The starting design, an 85-residue minibinder, lay against a YhcH/YjgK/YiaL family protein from Bacillales, meeting it with its second helix, a pair of strands and its C-terminal tail. The structures and binding outcomes described here were all computed, and none was measured.

Target sequence: MIWNERLERSMVIFDKMDNLHLYLPEKIRRPILSSLINIDEKSPDETIYIDGKGIYLRIMSYPTSLRECPIEAHDKYVDIQSVLLGAEGIEIYNRQQLDIKKAYDDHNDVVFFHETDKQPVHYVNVYPGYFVLLFPHEAHRPQIAVNDTPLKIKKYVIKIRREYFDK

Starting design: SELELAIPEAVAEARSEGPSDSDIAYLAYTIVNELRIENRGEVTLDEARERFAERGLVFESDDDVREFLEALDYVFDGDDAYLSI

Modelled complex:
């Protein structure tokens, strides 16, 4: 919740990867950026541990969809989501405005929400070379087809313990 | 998660008769998305197993389907499956 107090207005961090360093606390900046040097669209899907369970990266492949996929949020980790191949639409909500459908799963660090008539506070199209930074208060709906064109995408998600952003 | 590392034995047997691991994973994501939409957000293991069988992926039990989907980063609320990102 400390981060929520600094980001009470629903501002979303979406920027070019070249600027990622501007949004990272100093002590985790170099480890994260160094881990990204050799990751590209040909990298296998896997989990890479940057600082044990404190910071890790998941390379994933899945389809985007013309149909609505679930809205989710995380309690323990901050997400950096970026696309290596294809493009992904992501709707972003203030989670306080949503009703929980699936109770928080501590093992997987995820909670899922009911569909809503409320508008997302932001929508971003994530192309290669860009990232979105998602804090625990920002619920998100991933897997949205960009330009009404479903694709199999390759992406990564960097999971960072939220405590790294304290101070 | 890695798609290949988490595939259950039942899927490995179906794989010998069908598409590659990547094709199987993509089919699974597609089927679950179809079912979720048809059922307004709910995906039961019984329905998933039946739909998989129609597409050539035969599982011996609902538990095998659950293990397969968990290997693809699905989490469950009862029988309802959600892709965790």
């Amino acid at each position: 919740m400390i981060w929520n107090e600094r980001l009470e207005r629903s501002m979303v961090i979406f920027d070019k990867m070249d600027n990622l360093h501007l949004y990272l606390p100093e002590k985790i900046r170099r480890p994260i950026l160094s881990s990204l040097i050799n990751i590209d669209e040909k990298s296998p899907d896997e989990t890479i541990y940057i600082d044990g369970k404190g910071i890790y990266l998941r390379i994933m492949s899945y389809p985007t969809s013309l149909r609505e996929c679930p809205i989710e949020a995380h309690d323990k980790y901050v997400d950096i989501q970026s696309v290596l191949l294809g493009a992904e639409g992501i709707e972003i909500y203030n989670r306080q405005q949503l009703d929980i459908k699936k109770a928080y799963d501590d093992h997987n660090d995820v909670v899922f929400f009911h569909e809503t008539d409320k508008q997302p506070v932001h929508y971003v199209n994530v192309y290669p070379g860009y990232f979105v930074l998602l804090f625990p208060h920002e619920a998100h709906r991933p897997q949205i087809a960009v330009n009404d064109t479903p694709l199999k995408i390759k992406k990564y998600v960097i999971k960072i313990r939220r405590e790294y952003f304290d101070k | 998660s890695e798609l290949e590392l988490a595939i259950p034995e039942a899927v490995a047997e179906a794989r010998s008769e069908g598409p590659s691991d990547s094709d199987i994973a993509y089919l699974a994501y597609t089927i679950v998305n179809e079912l979720r939409i048809e059922n307004r957000g709910e995906v039961t293991l019984d329905e998933a197993r039946e739909r998989f069988a129609e597409r050539g992926l035969v599982f011996e039990s609902d538990d095998d389907v659950r293990e397969f989907l968990e290997a693809l980063d699905y989490v469950f609320d009862g029988d309802d499956a959600y892709l965790s990102i």

Along helix 2, the binder's Y26 rested on target P63 and K152, its Y29 on target Y62, and its R36 and I37 on the target loop running from R67 to P70. The binder's strands presented V75 and Y82 to a patch around target K102 and F112, and binder D73 formed a salt bridge with target R58. At the end of the chain, binder I85 lay against target Y62 and P142, with its backbone hydrogen-bonded to E72, H74 and K159.

Once Y82->L was introduced on strand 2, the predicted interaction with the target strengthened greatly. The tyrosine had touched target P70, K101, K102 and F112 and hydrogen-bonded to K101, whereas the leucine kept only F112, a natural partner for an aliphatic side chain. Binder D77 gained a salt bridge to target K101, and binder R36 and I37 came against target E68, with I37 leaving R67. The benefit may have come from this wider resettling, since the local contacts alone did not explain it. The mutant became the best design so far.

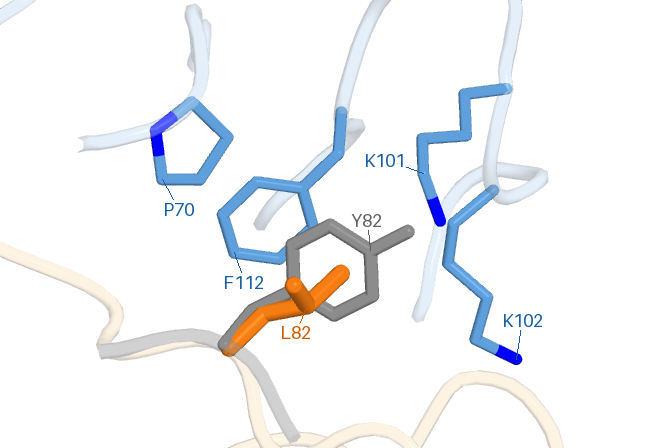
Y82->L beside target P70, K101, K102 and F112, with the old side chain in gray, the new one in orange and target residues in blue. Dashes in these pictures mark polar contacts in a single prediction; the description keeps to bonds found in a majority of the models.

Applied to this binder, S22->Y was predicted to be highly detrimental to binding. The serine, on helix 2, had sat against target D45 and hydrogen-bonded to it. The tyrosine gave that up and lay on target K152 instead. The ring was probably too large for the spot where a small hydroxyl could reach the aspartate, and S22 stayed.

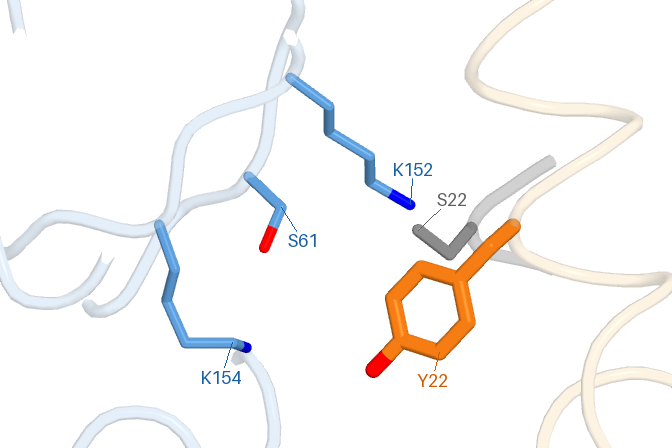
S22->Y, with the old binder laid onto the new pose, near target S61, K152 and K154.

The next swap was S84->W, in the tail, and it hurt predicted binding badly. The tryptophan preserved the backbone hydrogen bond to target R58 and the contact with V110, and spread onto R58, N108 and F112 as well. Elsewhere, however, binder S22 lost its hold on target D45. One reading is that accommodating an indole shifted the binder, costing more than the extra packing returned. The swap was dropped.

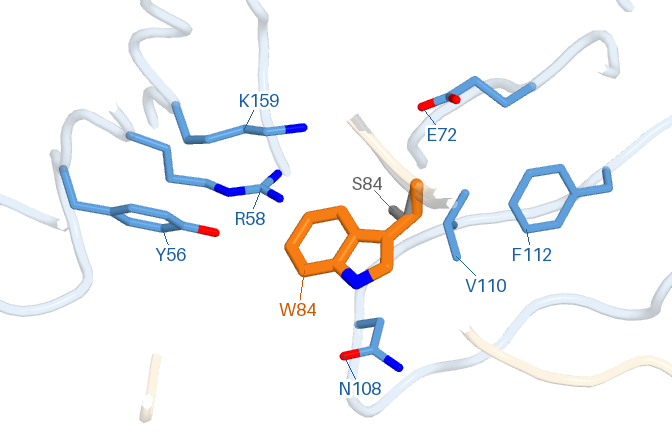
S84->W among target R58, N108, V110 and F112.

When V75->A was tried on strand 1, binding dropped sharply in the model. The valine had nestled among target K102, D105, N108, V110 and F112. With alanine, the binder could not be placed reliably on the target, so there were no new contacts to interpret. Valine's branched methyl groups presumably supplied packing that alanine was too short to provide, and V75 was retained.

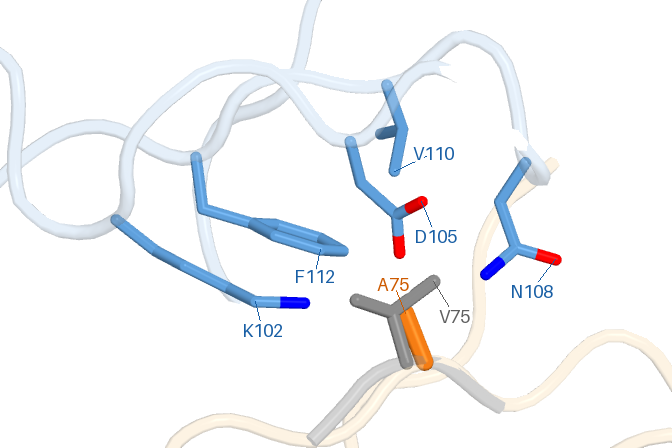
V75->A with target K102, D105, N108, V110 and F112.

Predicted affinity for L82->H was severely compromised. The histidine kept the leucine's contact with target F112 and added P70, but binder D77 and D80 both lost their salt bridges to target K101. A polar ring may have suited these nonpolar neighbours less well in this pose, and the lost ion pairs may have added to the cost. Leucine remained in the best design so far.

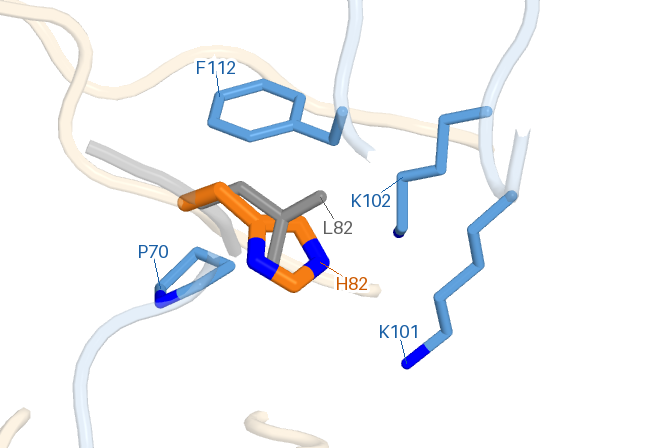
L82->H near target P70, K101, K102 and F112.

The L82->F mutant was predicted to engage the target far less strongly than the best design so far did. Phenylalanine reached beyond target F112 to P70, K101 and K102, much as the starting tyrosine had. Meanwhile the contacts of helix 2 changed: binder S22 left target D45, binder R36 left E68, and binder D23 paired with target K152. The ring had no shortage of partners, so the trouble may have lain in how this version of the helix sat alongside it. The swap was not kept.

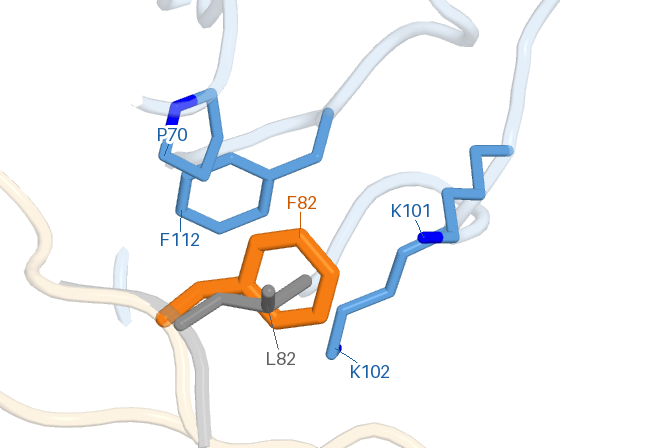
L82->F near target P70, K101, K102 and F112.

With S22->R in place, the modelled interaction weakened. Arginine might seem a good match for target D45, but it found no lasting partner, and the serine's hydrogen bond and packing on that aspartate were gone. As with tyrosine, the likely difficulty was a long side chain at a point of close approach. Serine again stayed.

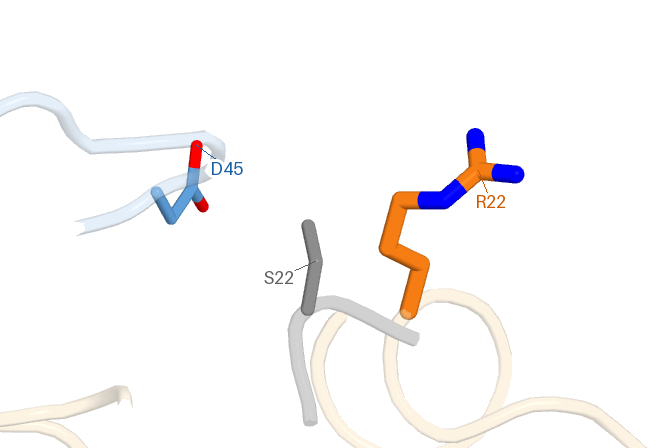
S22->R beside target D45.

Applied together, Y26->N and D77->E were predicted to be very harmful to binding. On helix 2, the tyrosine had covered target Y62, P63 and K152, of which asparagine reached only K152. On strand 1, glutamate still touched target K102 but did not reproduce the aspartate's salt bridge to K101, despite carrying the same charge. Losing a ring that lay against both tyrosine and proline was a plausible cost, although the two swaps could not be judged separately. Neither was carried forward.

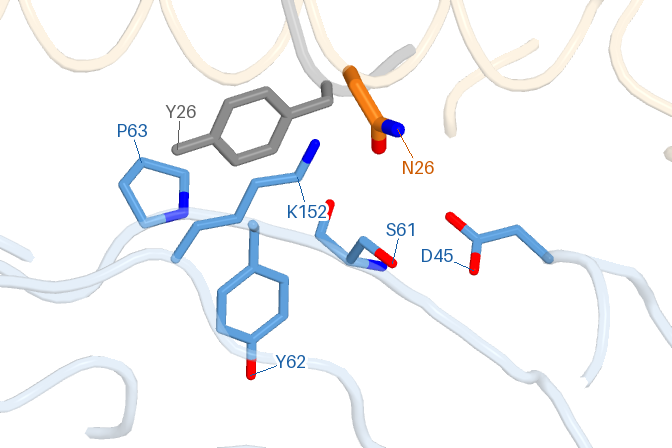
Y26->N with target Y62, P63 and K152.

Then came R36->N, further along helix 2, which helped predicted binding. The arginine had leaned on target E68, while the asparagine settled against target R67. Binder I37 also moved from E68 to R67, and binder N33 gained a hydrogen bond to that same arginine. Removing a positive charge probably made this stretch of helix a more welcoming neighbour for R67. This mutant took over as the best design so far.

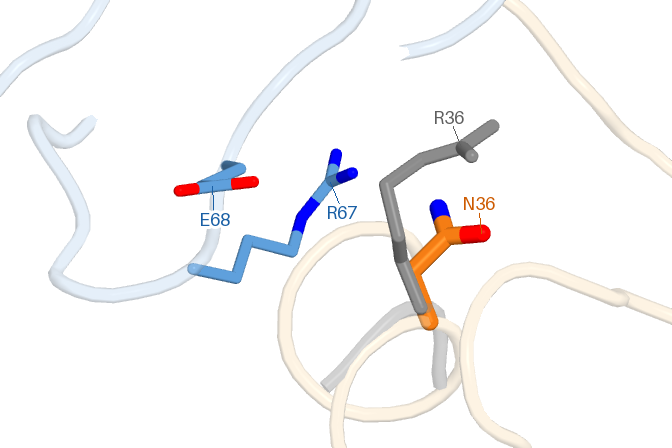
R36->N beside target R67 and E68.

P19->K and Y29->R were tried as a pair, and binding rose in the model. Binder position 19, in a loop, made no persistent contact with the target as either proline or lysine. At position 29, arginine kept the tyrosine's packing on target Y62 and added a salt bridge to D45 and a hydrogen bond to the backbone of S61. Arginine can lay its aliphatic stem on a ring while its tip serves polar partners, which makes an attractive explanation, but a contribution from K19 could not be excluded. Both swaps were carried forward.

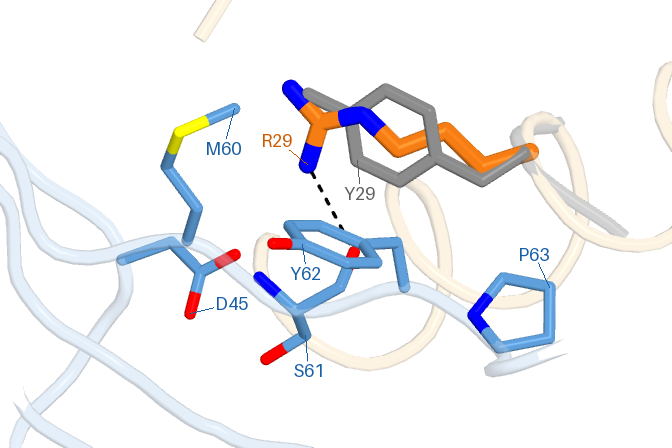
Y29->R among target D45, M60, S61 and Y62.

Predicted affinity for I85->Y was essentially unaltered. The terminal residue kept its backbone hydrogen bonds to target E72, H74 and K159 and its packing on Y62 and P142, while exchanging contact with M60 for E72 and adding a hydrogen bond to Q143. The binder's N-terminus picked up backbone hydrogen bonds to target D45 and T47, but binder S22 and N33 lost hydrogen bonds to D45 and R67, respectively. Gains and losses apparently balanced, and isoleucine stayed.

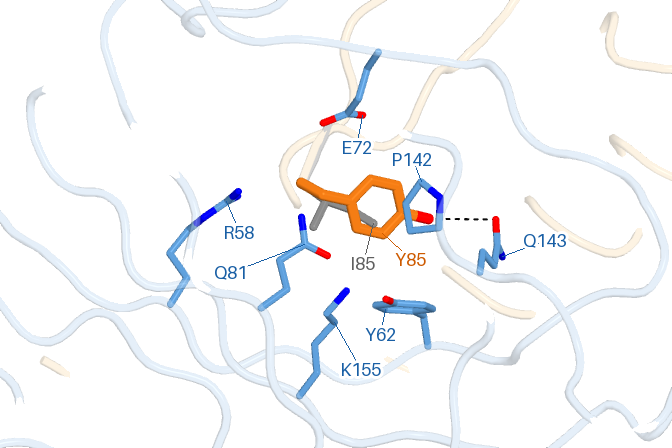
I85->Y among target Y62, E72, P142 and Q143.

The V75->N mutant engaged the target much less strongly in the model than the best design so far. Asparagine stayed against target N108 and even hydrogen-bonded to it, but lost the valine's contact with F112. The salt bridge from binder D77 to target K101 went too. Taken with the alanine result, this suggested that the position needed nonpolar bulk, for which a hydrogen bond was a poor substitute. Valine was kept.

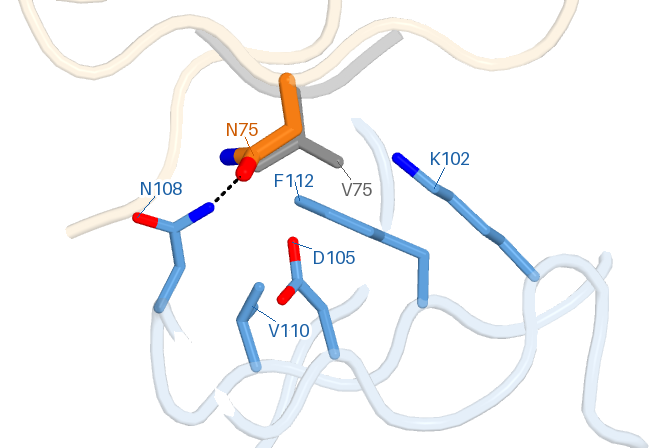
V75->N with target K102, N108, V110 and F112.

Once R29->N was introduced, the predicted interaction persisted at about the same strength. Asparagine still lay on target Y62 and hydrogen-bonded to the backbone of S61, though the salt bridge to D45 was lost. That bridge therefore seemed dispensable, and the bond to S61, which tyrosine had lacked, may have been the more useful feature. The best design so far kept R29.

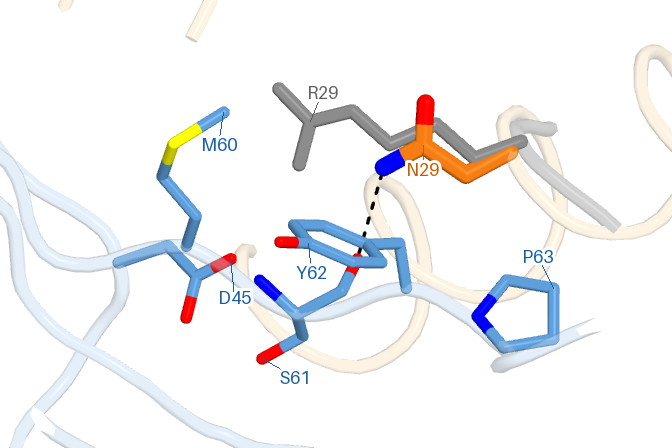
R29->N among target D45, M60, S61 and Y62.

Made together on helix 2, N33->D and I37->K were predicted to be detrimental to binding. Aspartate kept the hydrogen bond to target S65 and replaced the one to R67 with a salt bridge, but lost contact with P63. Lysine only grazed target R67, where isoleucine had rested against it. Putting a positive charge near that arginine may have outweighed the new ion pair, though neither swap was tested alone. Both were discarded.

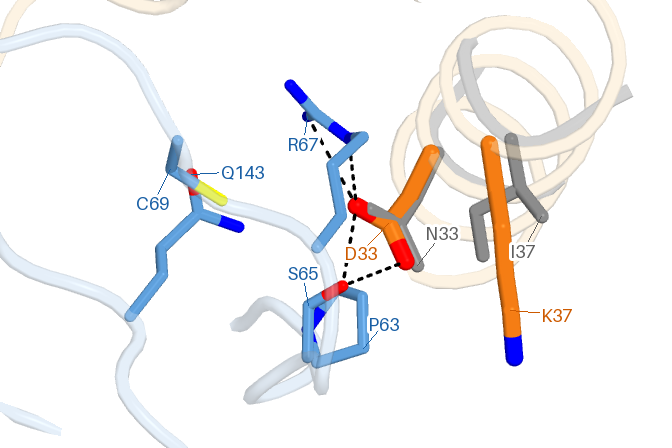
N33->D and I37->K near target P63, S65 and R67.

Next was the pair S22->D and N36->E, which left predicted binding about where it had been. Aspartate retained the serine's hydrogen bond to the backbone of target D45 and formed a salt bridge with K154, but it also brought its negative charge close to that of D45, and binder R29 lost its bridge there. Glutamate at binder position 36 stayed on target R67 and added a salt bridge to it. Attraction and repulsion may have cancelled, and neither swap was adopted.

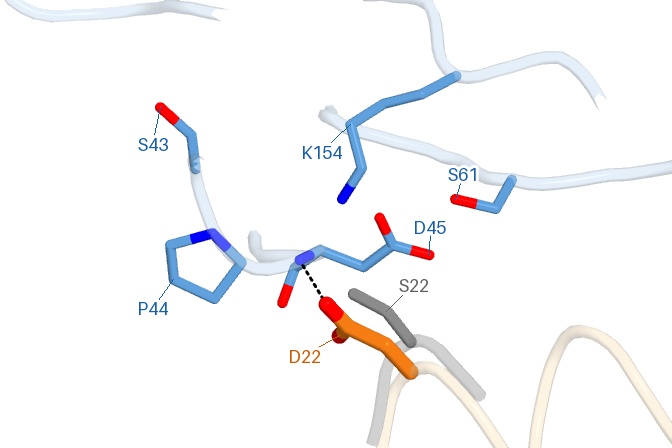
S22->D beside target P44, D45 and K154.

When D73->Y was tried in the loop before strand 1, modelled binding fell. The aspartate had paired with target R58 and touched M60. Tyrosine instead lay against R58 and hydrogen-bonded to target T47, while binder N33 and N36 lost their links to the target's S65 and R67 loop. A neutral ring seemed an inadequate replacement for the charge pair, and may also have disturbed the helix. D73 stayed.

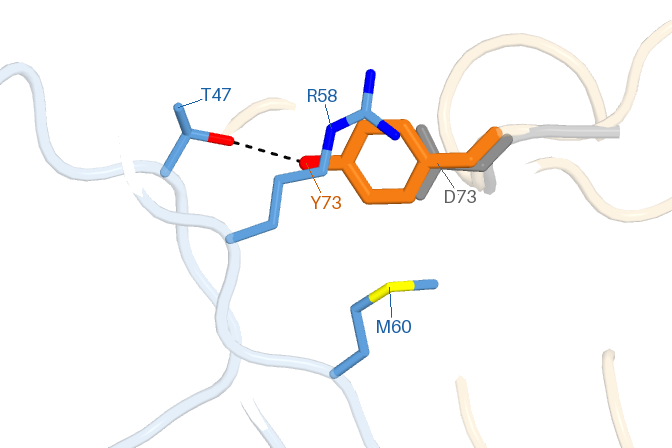
D73->Y with target T47, R58 and M60.

Predicted affinity for the double swap R29->Y and N33->H was compromised. Tyrosine touched target S61 and Y62 but made neither the arginine's hydrogen bond to the S61 backbone nor its salt bridge to D45. Histidine held the hydrogen bond to target S65, yet merely rested on R67, to which asparagine had hydrogen-bonded. The loss of polar contacts along the helix was a likely cause, without either swap being singled out, and R29 and N33 remained.

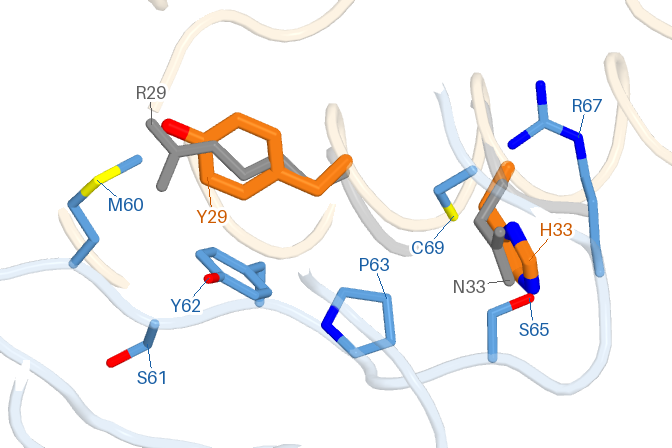
R29->Y and N33->H along target S61, Y62, S65 and R67.

The L82->Y mutant, which restored the starting residue, was predicted to engage the target more strongly than the best design so far, and it was kept. By now the leucine touched both target P70 and F112; tyrosine preserved both contacts and added a hydrogen bond to K101. Binder S1 and L3 gained backbone hydrogen bonds with target T47 and D45, while binder D77 lost its bridge to K101 and binder S84 its backbone bond to R58. The contacts did not fully explain why the earlier preference reversed. The intervening swaps at binder positions 19, 29 and 36 had presumably changed the setting in which the ring sat.

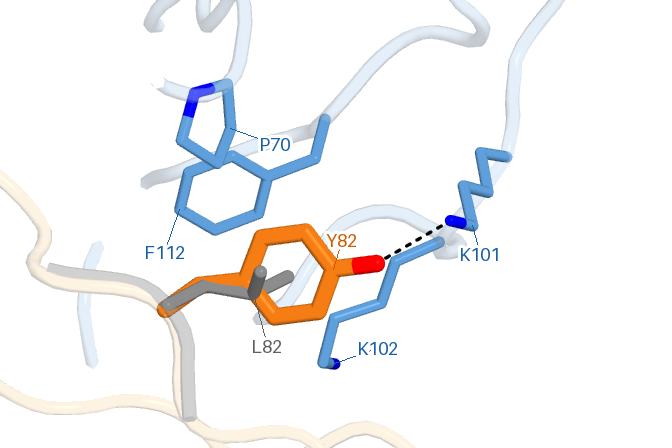
L82->Y near target P70, K101, K102 and F112.

That mutant was the best design overall, with a confidently modelled interface and far better predicted binding than the start. Because position 82 had returned to tyrosine, it differed from the starting design only by P19->K, Y29->R and R36->N.

Final design: SELELAIPEAVAEARSEGKSDSDIAYLARTIVNELNIENRGEVTLDEARERFAERGLVFESDDDVREFLEALDYVFDGDDAYLSI

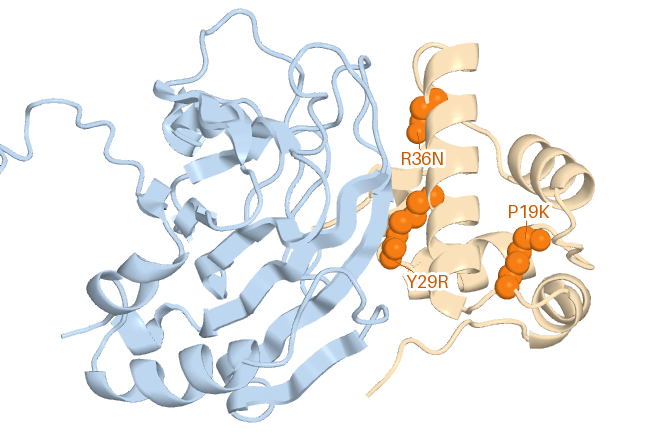
The whole final complex, with the target in pale blue, the binder in pale orange and the side chains that differ from the start as orange spheres.

Against this target, the predictions favored a largely polar face on helix 2. That meant a small side chain at binder position 22 able to hydrogen-bond to target D45, arginine or asparagine at 29 to reach the backbone of target S61, and asparagines at 33 and 36 for the target's S65 and R67 loop. They also favored keeping binder Y26 over target Y62 and P63, and binder I37 against R67, although the evidence for positions 26, 33 and 37 came only from paired swaps.

Beyond the helix, they favored an acid at binder position 73 facing target R58, valine at 75 against target F112, and a small residue at 84. Position 85 accepted isoleucine or tyrosine with its backbone hydrogen bonds intact. Position 82 did best with leucine or tyrosine on target F112, depending on the rest of the binder, so it is worth revisiting after other changes. The predictions disfavored bulky side chains at 22 and 84, a smaller or polar one at 75, and probably positive charge near target R67, and they gave little reward for extra local packing that came with the loss of hydrogen bonds along the helix.